Interviewer: The starting design is an antibody Fv against rat serine protease inhibitor Kazal-type 6.

The target: QGGQDKRGWITRSEGRFPGKGVLRHRLFQINCGEFRDPKVFCTRESDPLCGSDGQTYGNKCAFCKALEKSSGKINLKHRGKC

The starting design: VH: QVQLQESGPGLVKPSETLSLTCTVSGFSVSDDELHWVRQAPGKGLEWLGVIINGRKTIYNTPFTSRLTISVDTSKNQFSLKLSSVTAADTAVYYCARDDAFIILHWGQGTLVTVSS VL: EIVLTQSPDFQSVTPKEKVTITCRASQSVDFSLHWYQQKPDQSPKLLIKHADTLESGIPSRFSGSGSGTDFTLTINSLEAEDAATYYCQQSNSYPLTFGQGTKLEIK

Here is the predicted structure of the unmutated complex.
């Protein structure tokens, strides 16, 4: 996979981006960081995200736990409630 | 497909320990947030606590010294123990499953009466 | 602890009328407020999630609104089967809390 700048995955190598529909999907993938660690538990502060499965997730932590349980099949659709 | 079912004694003597088991199917007790909620006769719903991914427990403040929630992954069950019960602990007890911070699936409830 | 106060505690209602139940939180829960219906001898049933999102399979006469501290459950044209007790519940912080309930009866 290419390196990254802010949004530069597209700018640097966009003419050679194979499978642009798939990479567009990947370009919106959320960085779950510490929430991938099963020893990190969620607080419940509201910062809702809408998943590609049509479910509203109460915050990033809840979304990331669901993403991990789905083996990466859920993606971020947009920020905010569905 | 997701099902929860409470079981345990319906009658418990004062000062003893109330012990209930929730048997679940359609998911693993180690993968979800699982709650106990109770309802005294004619009263409202009261959240007791949760076990998260079979590991972390959080209890409602009045119960922190008396309540234990635990899992048995081999039987796909989680349980509630409430020590030193009084008549005020008479209630219908529900186990429930949380999905994305929503308590969505509930057991049918089991009445526990605390009486001499 | 976030206290949820429902109003009214009790309401006797004629079929086909509009019913409004309110829930006030002692501090902001943003959109993390959900509504349950409970009929006698039954488990609670989720009606509305995230303040305003109708749960699958729930009749469209139910709706929810609000954010922060003030929330409303509305039944636009009451049916006889809607006689039940209604609870709001917040999921914004532990301990999770329920409102005290609103009992609806049919006149």
């Amino acid at each position: 996979q290419g390196g990254q700048d802010k949004r530069g995955w597209i700018t640097r190598s966009e003419g050679r981006f194979p499978g642009k529909g798939v990479l567009r999907h990947r370009l919106f993938q959320i960085n779950c960081g510490e929430f991938r660690d099963p020893k990190v538990f969620c607080t419940r502060e509201s910062d809702p995200l809408c998943g590609s499965d049509g479910q509203t997730y109460g915050n990033k932590c809840a979304f990331c736990k669901a993403l991990e349980k789905s083996s990466g099949k859920i993606n971020l659709k947009h920020r905010g409630k569905c | 497909q997701v099902q929860l079912q409470e079981s345990g004694p319906g009658l418990v003597k004062p000062s003893e320990t109330l012990s209930l088991t929730c048997t679940v199917s359609g998911f693993s007790v180690s993968d979800d947030e699982l709650h106990w909620v109770r309802q005294a006769p004619g009263k409202g719903l009261e959240w007791l606590g949760v076990i998260i991914n079979g590991r972390k427990t959080i209890y409602n403040t009045p119960f922190t010294s008396r309540l234990t929630i635990s899992v048995d992954t081999s039987k796909n069950q989680f349980s509630l123990k409430l020590s030193s019960v009084t008549a005020a602990d008479t209630a219908v007890y529900y186990c429930a499953r949380d999905d994305a911070f929503i308590i969505l699936h509930w057991g049918q409830g089991t009445l526990v009466t605390v009486s001499s | 602890e976030i206290v949820l106060t429902q109003s009214p505690d009790f309401q006797s209602v004629t079929p086909k009328e509009k019913v409004t139940i309110t829930c006030r939180a002692s501090q902001s829960v943003d959109f993390s407020l959900h509504w349950y219906q409970q009929k006698p001898d039954q488990s609670p049933k989720l009606l509305i999630k995230h303040a305003d999102t109708l749960e699958s399979g729930i009749p469209s006469r139910f709706s929810g609104s609000g954010s922060g501290t003030d929330f409303t459950l509305t039944i636009n044209s009451l049916e006889a089967e809607d006689a039940a007790t209604y609870y709001c519940q917040q999921s914004n912080s532990y301990p999770l809390t329920f409102g005290q309930g609103t009992k609806l009866e049919i006149k």

How does it sit?

Designer: These structures and binding effects are model predictions, so experiments might disagree. Binder residues carry HC or LC, for heavy or light chain, and numbering is sequential along each chain.

Target loop residue Arg44 forms salt bridges with HC Glu33 and HC Asp98, with HC Phe101, LC Tyr94 and LC Leu96 packed around it. HC Ile52 rests against target Phe41, while HC Asp32 and LC Asp52 pair with target Lys69 and Lys81, respectively.

Interviewer: What does LC Asn92→His, in CDR-L3, do?

Designer: Predicted affinity is lower, so the starting design remains the incumbent. Asparagine grazes target Arg44, Glu45 and Ser46; histidine brushes only Arg44 and Ser46. A backbone hydrogen bond to Arg44 also shifts from HC Phe101 to LC Ser91, possibly a poor trade.

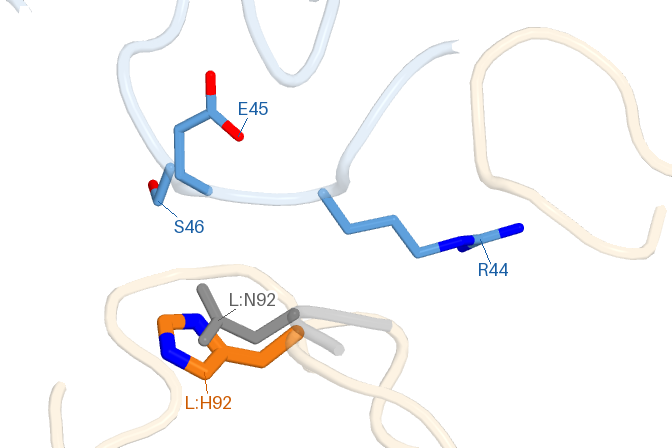
LC Asn92→His beside target Arg44, Glu45 and Ser46, with the old side chain gray, the new one orange and target residues blue. Each close-up shows one of several predicted models, with close polar atoms joined by dashes; the text counts only contacts that most of the models share.

Interviewer: And HC Phe101→Tyr, in CDR-H3?

Designer: Predicted affinity is about the same, and phenylalanine stays. Both rings lie against target Cys42, Arg44, Gly58, Asn59 and Ala62. Tyrosine adds hydrogen bonds to target Asn59 and the Thr43 backbone, but the backbone bond to Arg44 goes, as does HC Asp31's to target Lys69. These changes may cancel.

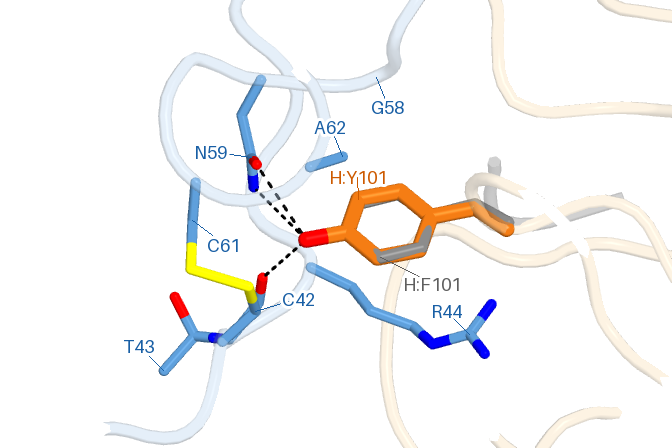
HC Phe101→Tyr among target Thr43, Arg44, Asn59 and Ala62.

Interviewer: What about LC Leu96→Tyr, in CDR-L3?

Designer: It gives far lower predicted affinity and is dropped. Leucine sits against target Arg44, whereas the tyrosine variant cannot be placed reliably. The larger ring may crowd the arginine.

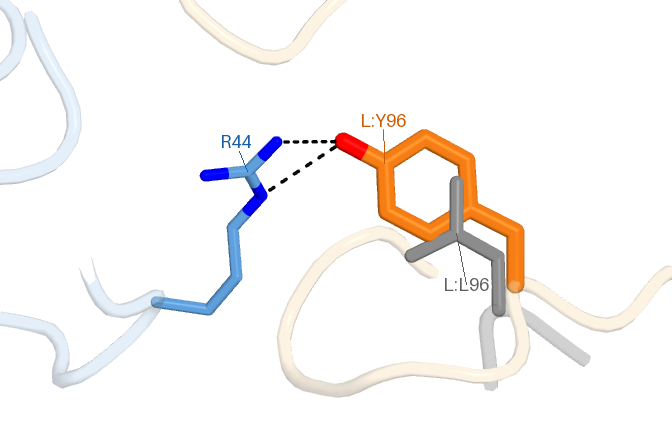
LC Leu96→Tyr beside target Arg44.

Interviewer: How does LC Asn92→Gln fare?

Designer: Predicted affinity hardly moves, so the incumbent stands. The longer amide turns glancing contacts into a hydrogen bond with the target Ser46 backbone, and HC Arg55 meets target Lys39, without evident benefit.

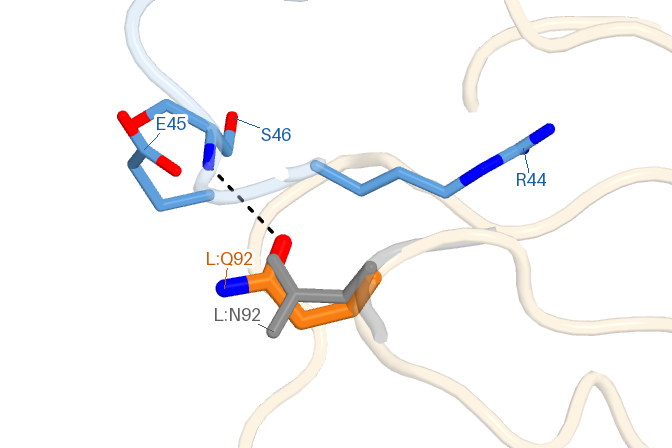
LC Asn92→Gln near target Arg44, Glu45 and Ser46.

Interviewer: And its neighbor, LC Ser91→Tyr?

Designer: Predicted affinity is far lower, and serine stays. Serine only skims target Arg44, and tyrosine yields no trustworthy binding arrangement. Lack of room is a plausible cause.

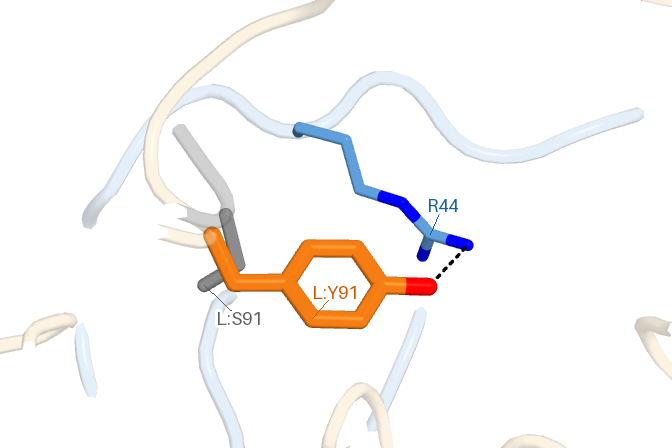
LC Ser91→Tyr beside target Arg44.

Interviewer: What happens with HC Asn53→Trp, in CDR-H2?

Designer: Slightly higher predicted affinity makes this the incumbent. Asparagine scarcely reaches target Phe41, while tryptophan leans on Lys65 in the target's helix. An indole can cover the hydrocarbon part of a lysine, which may just outweigh losing HC Asp31's backbone bond to target Lys69.

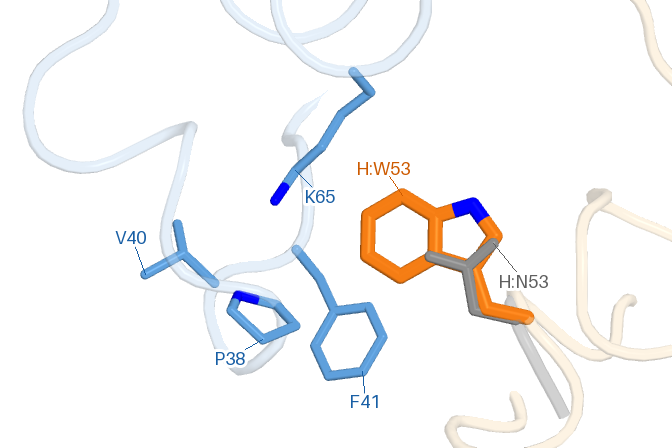
HC Asn53→Trp with target Pro38, Val40, Phe41 and Lys65.

Interviewer: With HC Trp53 in place, what does HC Phe101→Tyr do?

Designer: Now predicted affinity is lower, so phenylalanine remains. Tyrosine again bonds to target Asn59 and the Thr43 backbone, this time keeping the backbone bond to Arg44 but losing contact with Cys42. HC Trp53 picks up target Val40 and Cys42, and HC Asp31 regains its bond. These contacts do not explain the decline.

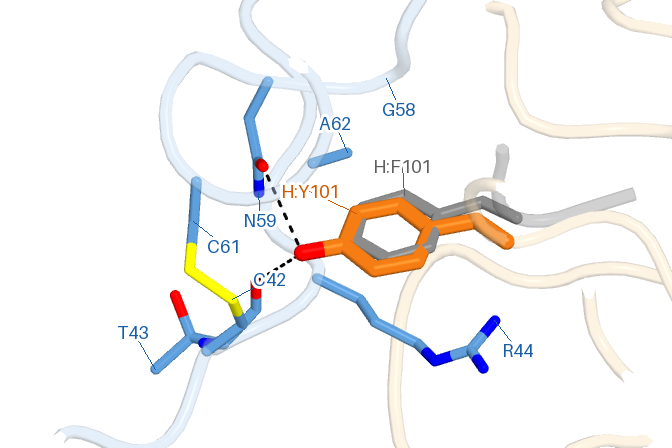
HC Phe101→Tyr among target Cys42, Thr43, Arg44 and Asn59.

Interviewer: What about LC Asn92→Tyr?

Designer: That round ends with far lower predicted affinity, and the incumbent holds. Asparagine's light touch on the target's Arg44 loop gives way to an uncertain placement. The ring may be too bulky there.

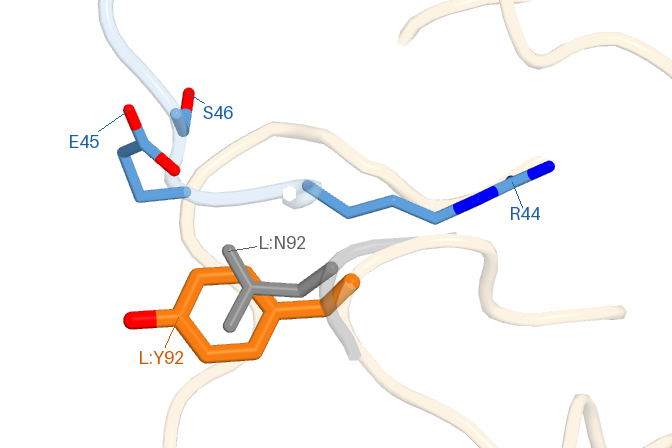
LC Asn92→Tyr near target Arg44, Glu45 and Ser46.

Interviewer: And LC Asn92→Lys?

Designer: Predicted affinity is far lower here too, so asparagine stays. Lysine lies against target Ser46, and HC Trp53 and HC Arg55 gain contacts with target Val40 and Lys39. As with histidine, though, the backbone bond to target Arg44 passes from HC Phe101 to LC Ser91. Positive charge near that arginine may add to the cost.

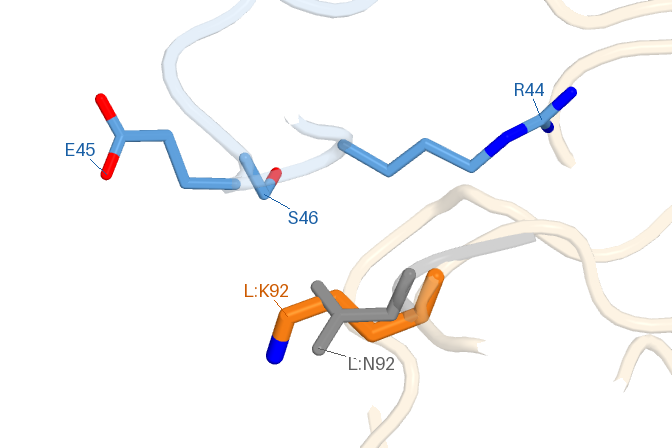
LC Asn92→Lys near target Arg44, Glu45 and Ser46.

Interviewer: What comes of LC His50→Trp, in CDR-L2?

Designer: Predicted affinity is higher, and the substitution joins HC Trp53 in the incumbent. Histidine contacts Thr56, on a target strand, and makes a backbone hydrogen bond with target Lys81. Tryptophan instead bonds to the Thr56 backbone and spreads across Thr56, Gly58 and Lys81. A broad ring carrying a hydrogen-bond donor seems to suit this surface.

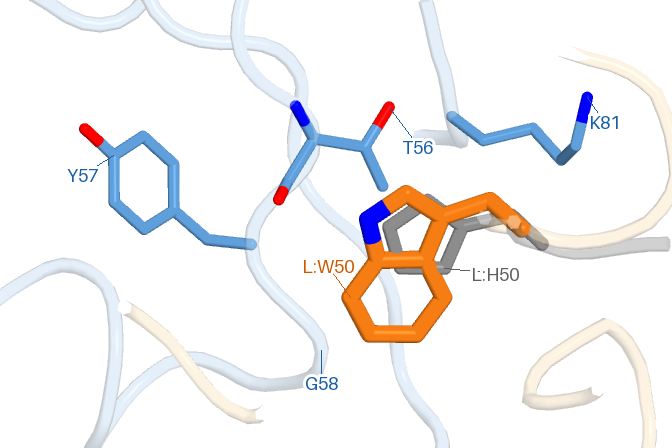
LC His50→Trp with target Thr56, Tyr57, Gly58 and Lys81.

Interviewer: And LC Thr53→Asp, in the same loop?

Designer: It leaves predicted affinity essentially unchanged and is not kept. Threonine grazes target Lys81, and aspartate makes no lasting target contact. A nearby opposite charge does not guarantee a salt bridge.

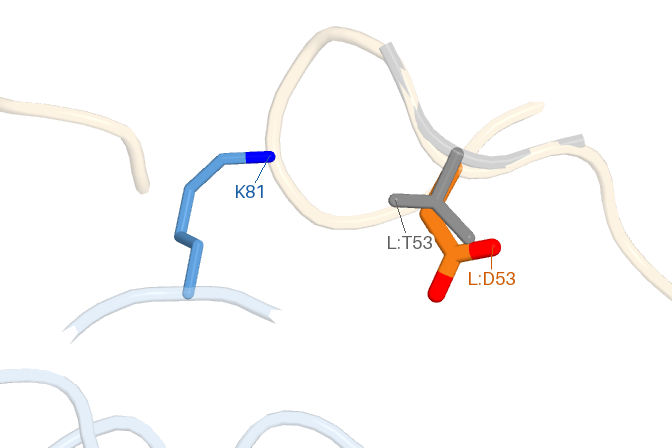
LC Thr53→Asp near target Lys81.

Interviewer: How about LC Asp30→Thr, in CDR-L1?

Designer: The result is lower predicted affinity, so aspartate stays. Both residues touch and hydrogen-bond to target Ser46, so the cause may lie elsewhere. Gains include a salt bridge from HC Asp99 to target Lys69. However, HC Trp53 leaves target Phe41, HC Arg55 loses its bond to the target Pro38 backbone, and HC Phe101 loses its backbone bond to target Arg44.

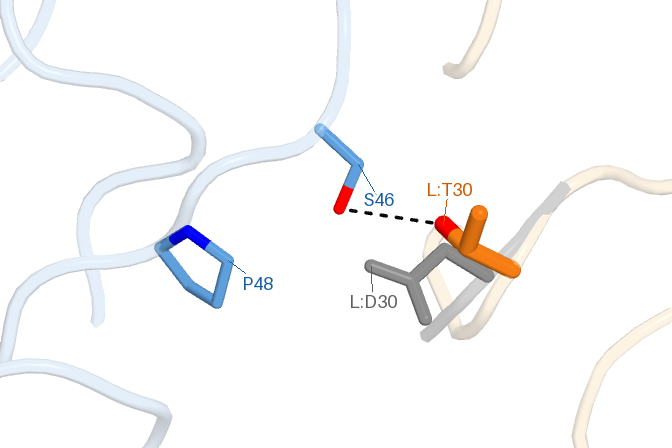
LC Asp30→Thr with target Ser46 and Pro48.

Interviewer: What does LC Trp50→Thr do?

Designer: Predicted affinity comes out far lower, and tryptophan is retained. Threonine still touches target Thr56 and makes a backbone bond with Lys81, but the Thr56 backbone bond and the packing against Gly58 and Lys81 vanish. New contacts elsewhere, including a hydrogen bond from LC Thr53 to target Lys81, apparently cannot replace the indole.

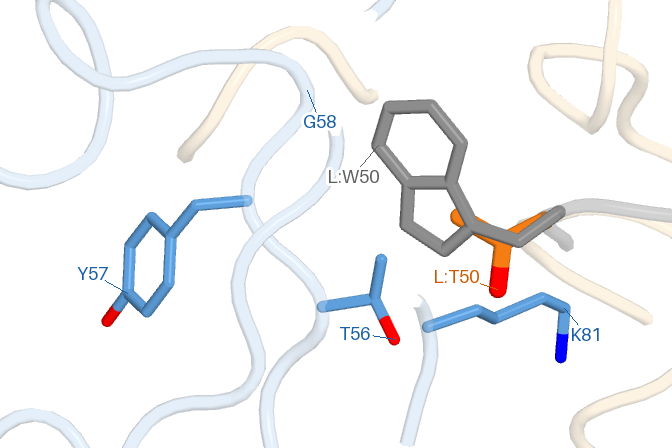
LC Trp50→Thr with target Thr56, Tyr57, Gly58 and Lys81.

Interviewer: And HC Ile52→Tyr, in CDR-H2?

Designer: Predicted affinity is slightly higher, making this the incumbent. Tyrosine keeps isoleucine's contact with target Phe41 and hydrogen-bonds to the target Pro38 backbone, which HC Arg55 releases while settling against target Lys39. HC Trp53 moves from target Phe41 and Lys65 to Pro38 and Lys39. So much is exchange, which may be why the gain is small.

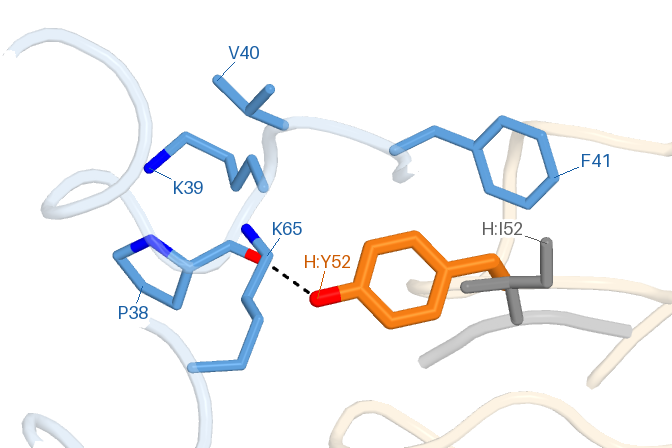
HC Ile52→Tyr with target Pro38, Lys39, Phe41 and Lys65.

Interviewer: Which design is best overall?

Designer: The one carrying HC Ile52→Tyr/HC Asn53→Trp/LC His50→Trp. Its predicted affinity is far higher than the starting design's, and its interface is modelled with confidence.

Its sequence: VH: QVQLQESGPGLVKPSETLSLTCTVSGFSVSDDELHWVRQAPGKGLEWLGVIYWGRKTIYNTPFTSRLTISVDTSKNQFSLKLSSVTAADTAVYYCARDDAFIILHWGQGTLVTVSS VL: EIVLTQSPDFQSVTPKEKVTITCRASQSVDFSLHWYQQKPDQSPKLLIKWADTLESGIPSRFSGSGSGTDFTLTINSLEAEDAATYYCQQSNSYPLTFGQGTKLEIK

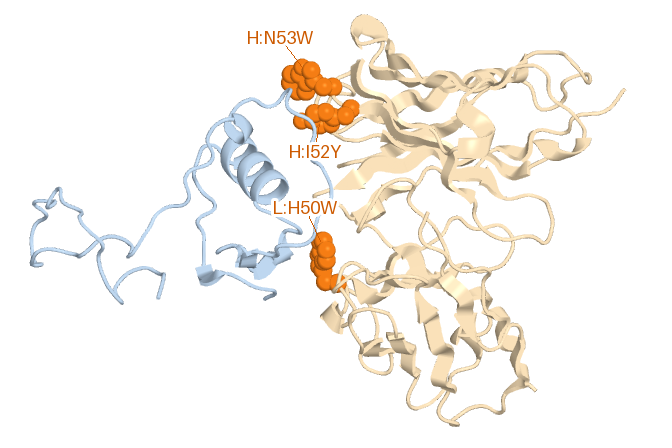
The whole final complex, with the target pale blue, the binder pale orange and side chains that differ from the start as orange spheres.

Interviewer: What does this target want from a binder?

Designer: The predictions favor preserving the pocket around target Arg44: acids at HC 33 and HC 98, phenylalanine at HC 101, tyrosine at LC 94 and leucine at LC 96. Aspartates at HC 32 and LC 52 hold the flanking lysines, though neither is varied here.

The gains come from aromatics outside that pocket. Tryptophan at LC 50, over target Thr56, Gly58 and Lys81, helps most. Tyrosine at HC 52 and tryptophan at HC 53, along the target loop from Pro38 to Phe41, each add a little.

The predictions disfavor tyrosine at LC 91 or LC 96, threonine at LC 30 or LC 50, and rings or positive charge at LC 92, where a neutral amide does best. Tyrosine at HC 101 is neutral at best, despite its extra hydrogen bonds.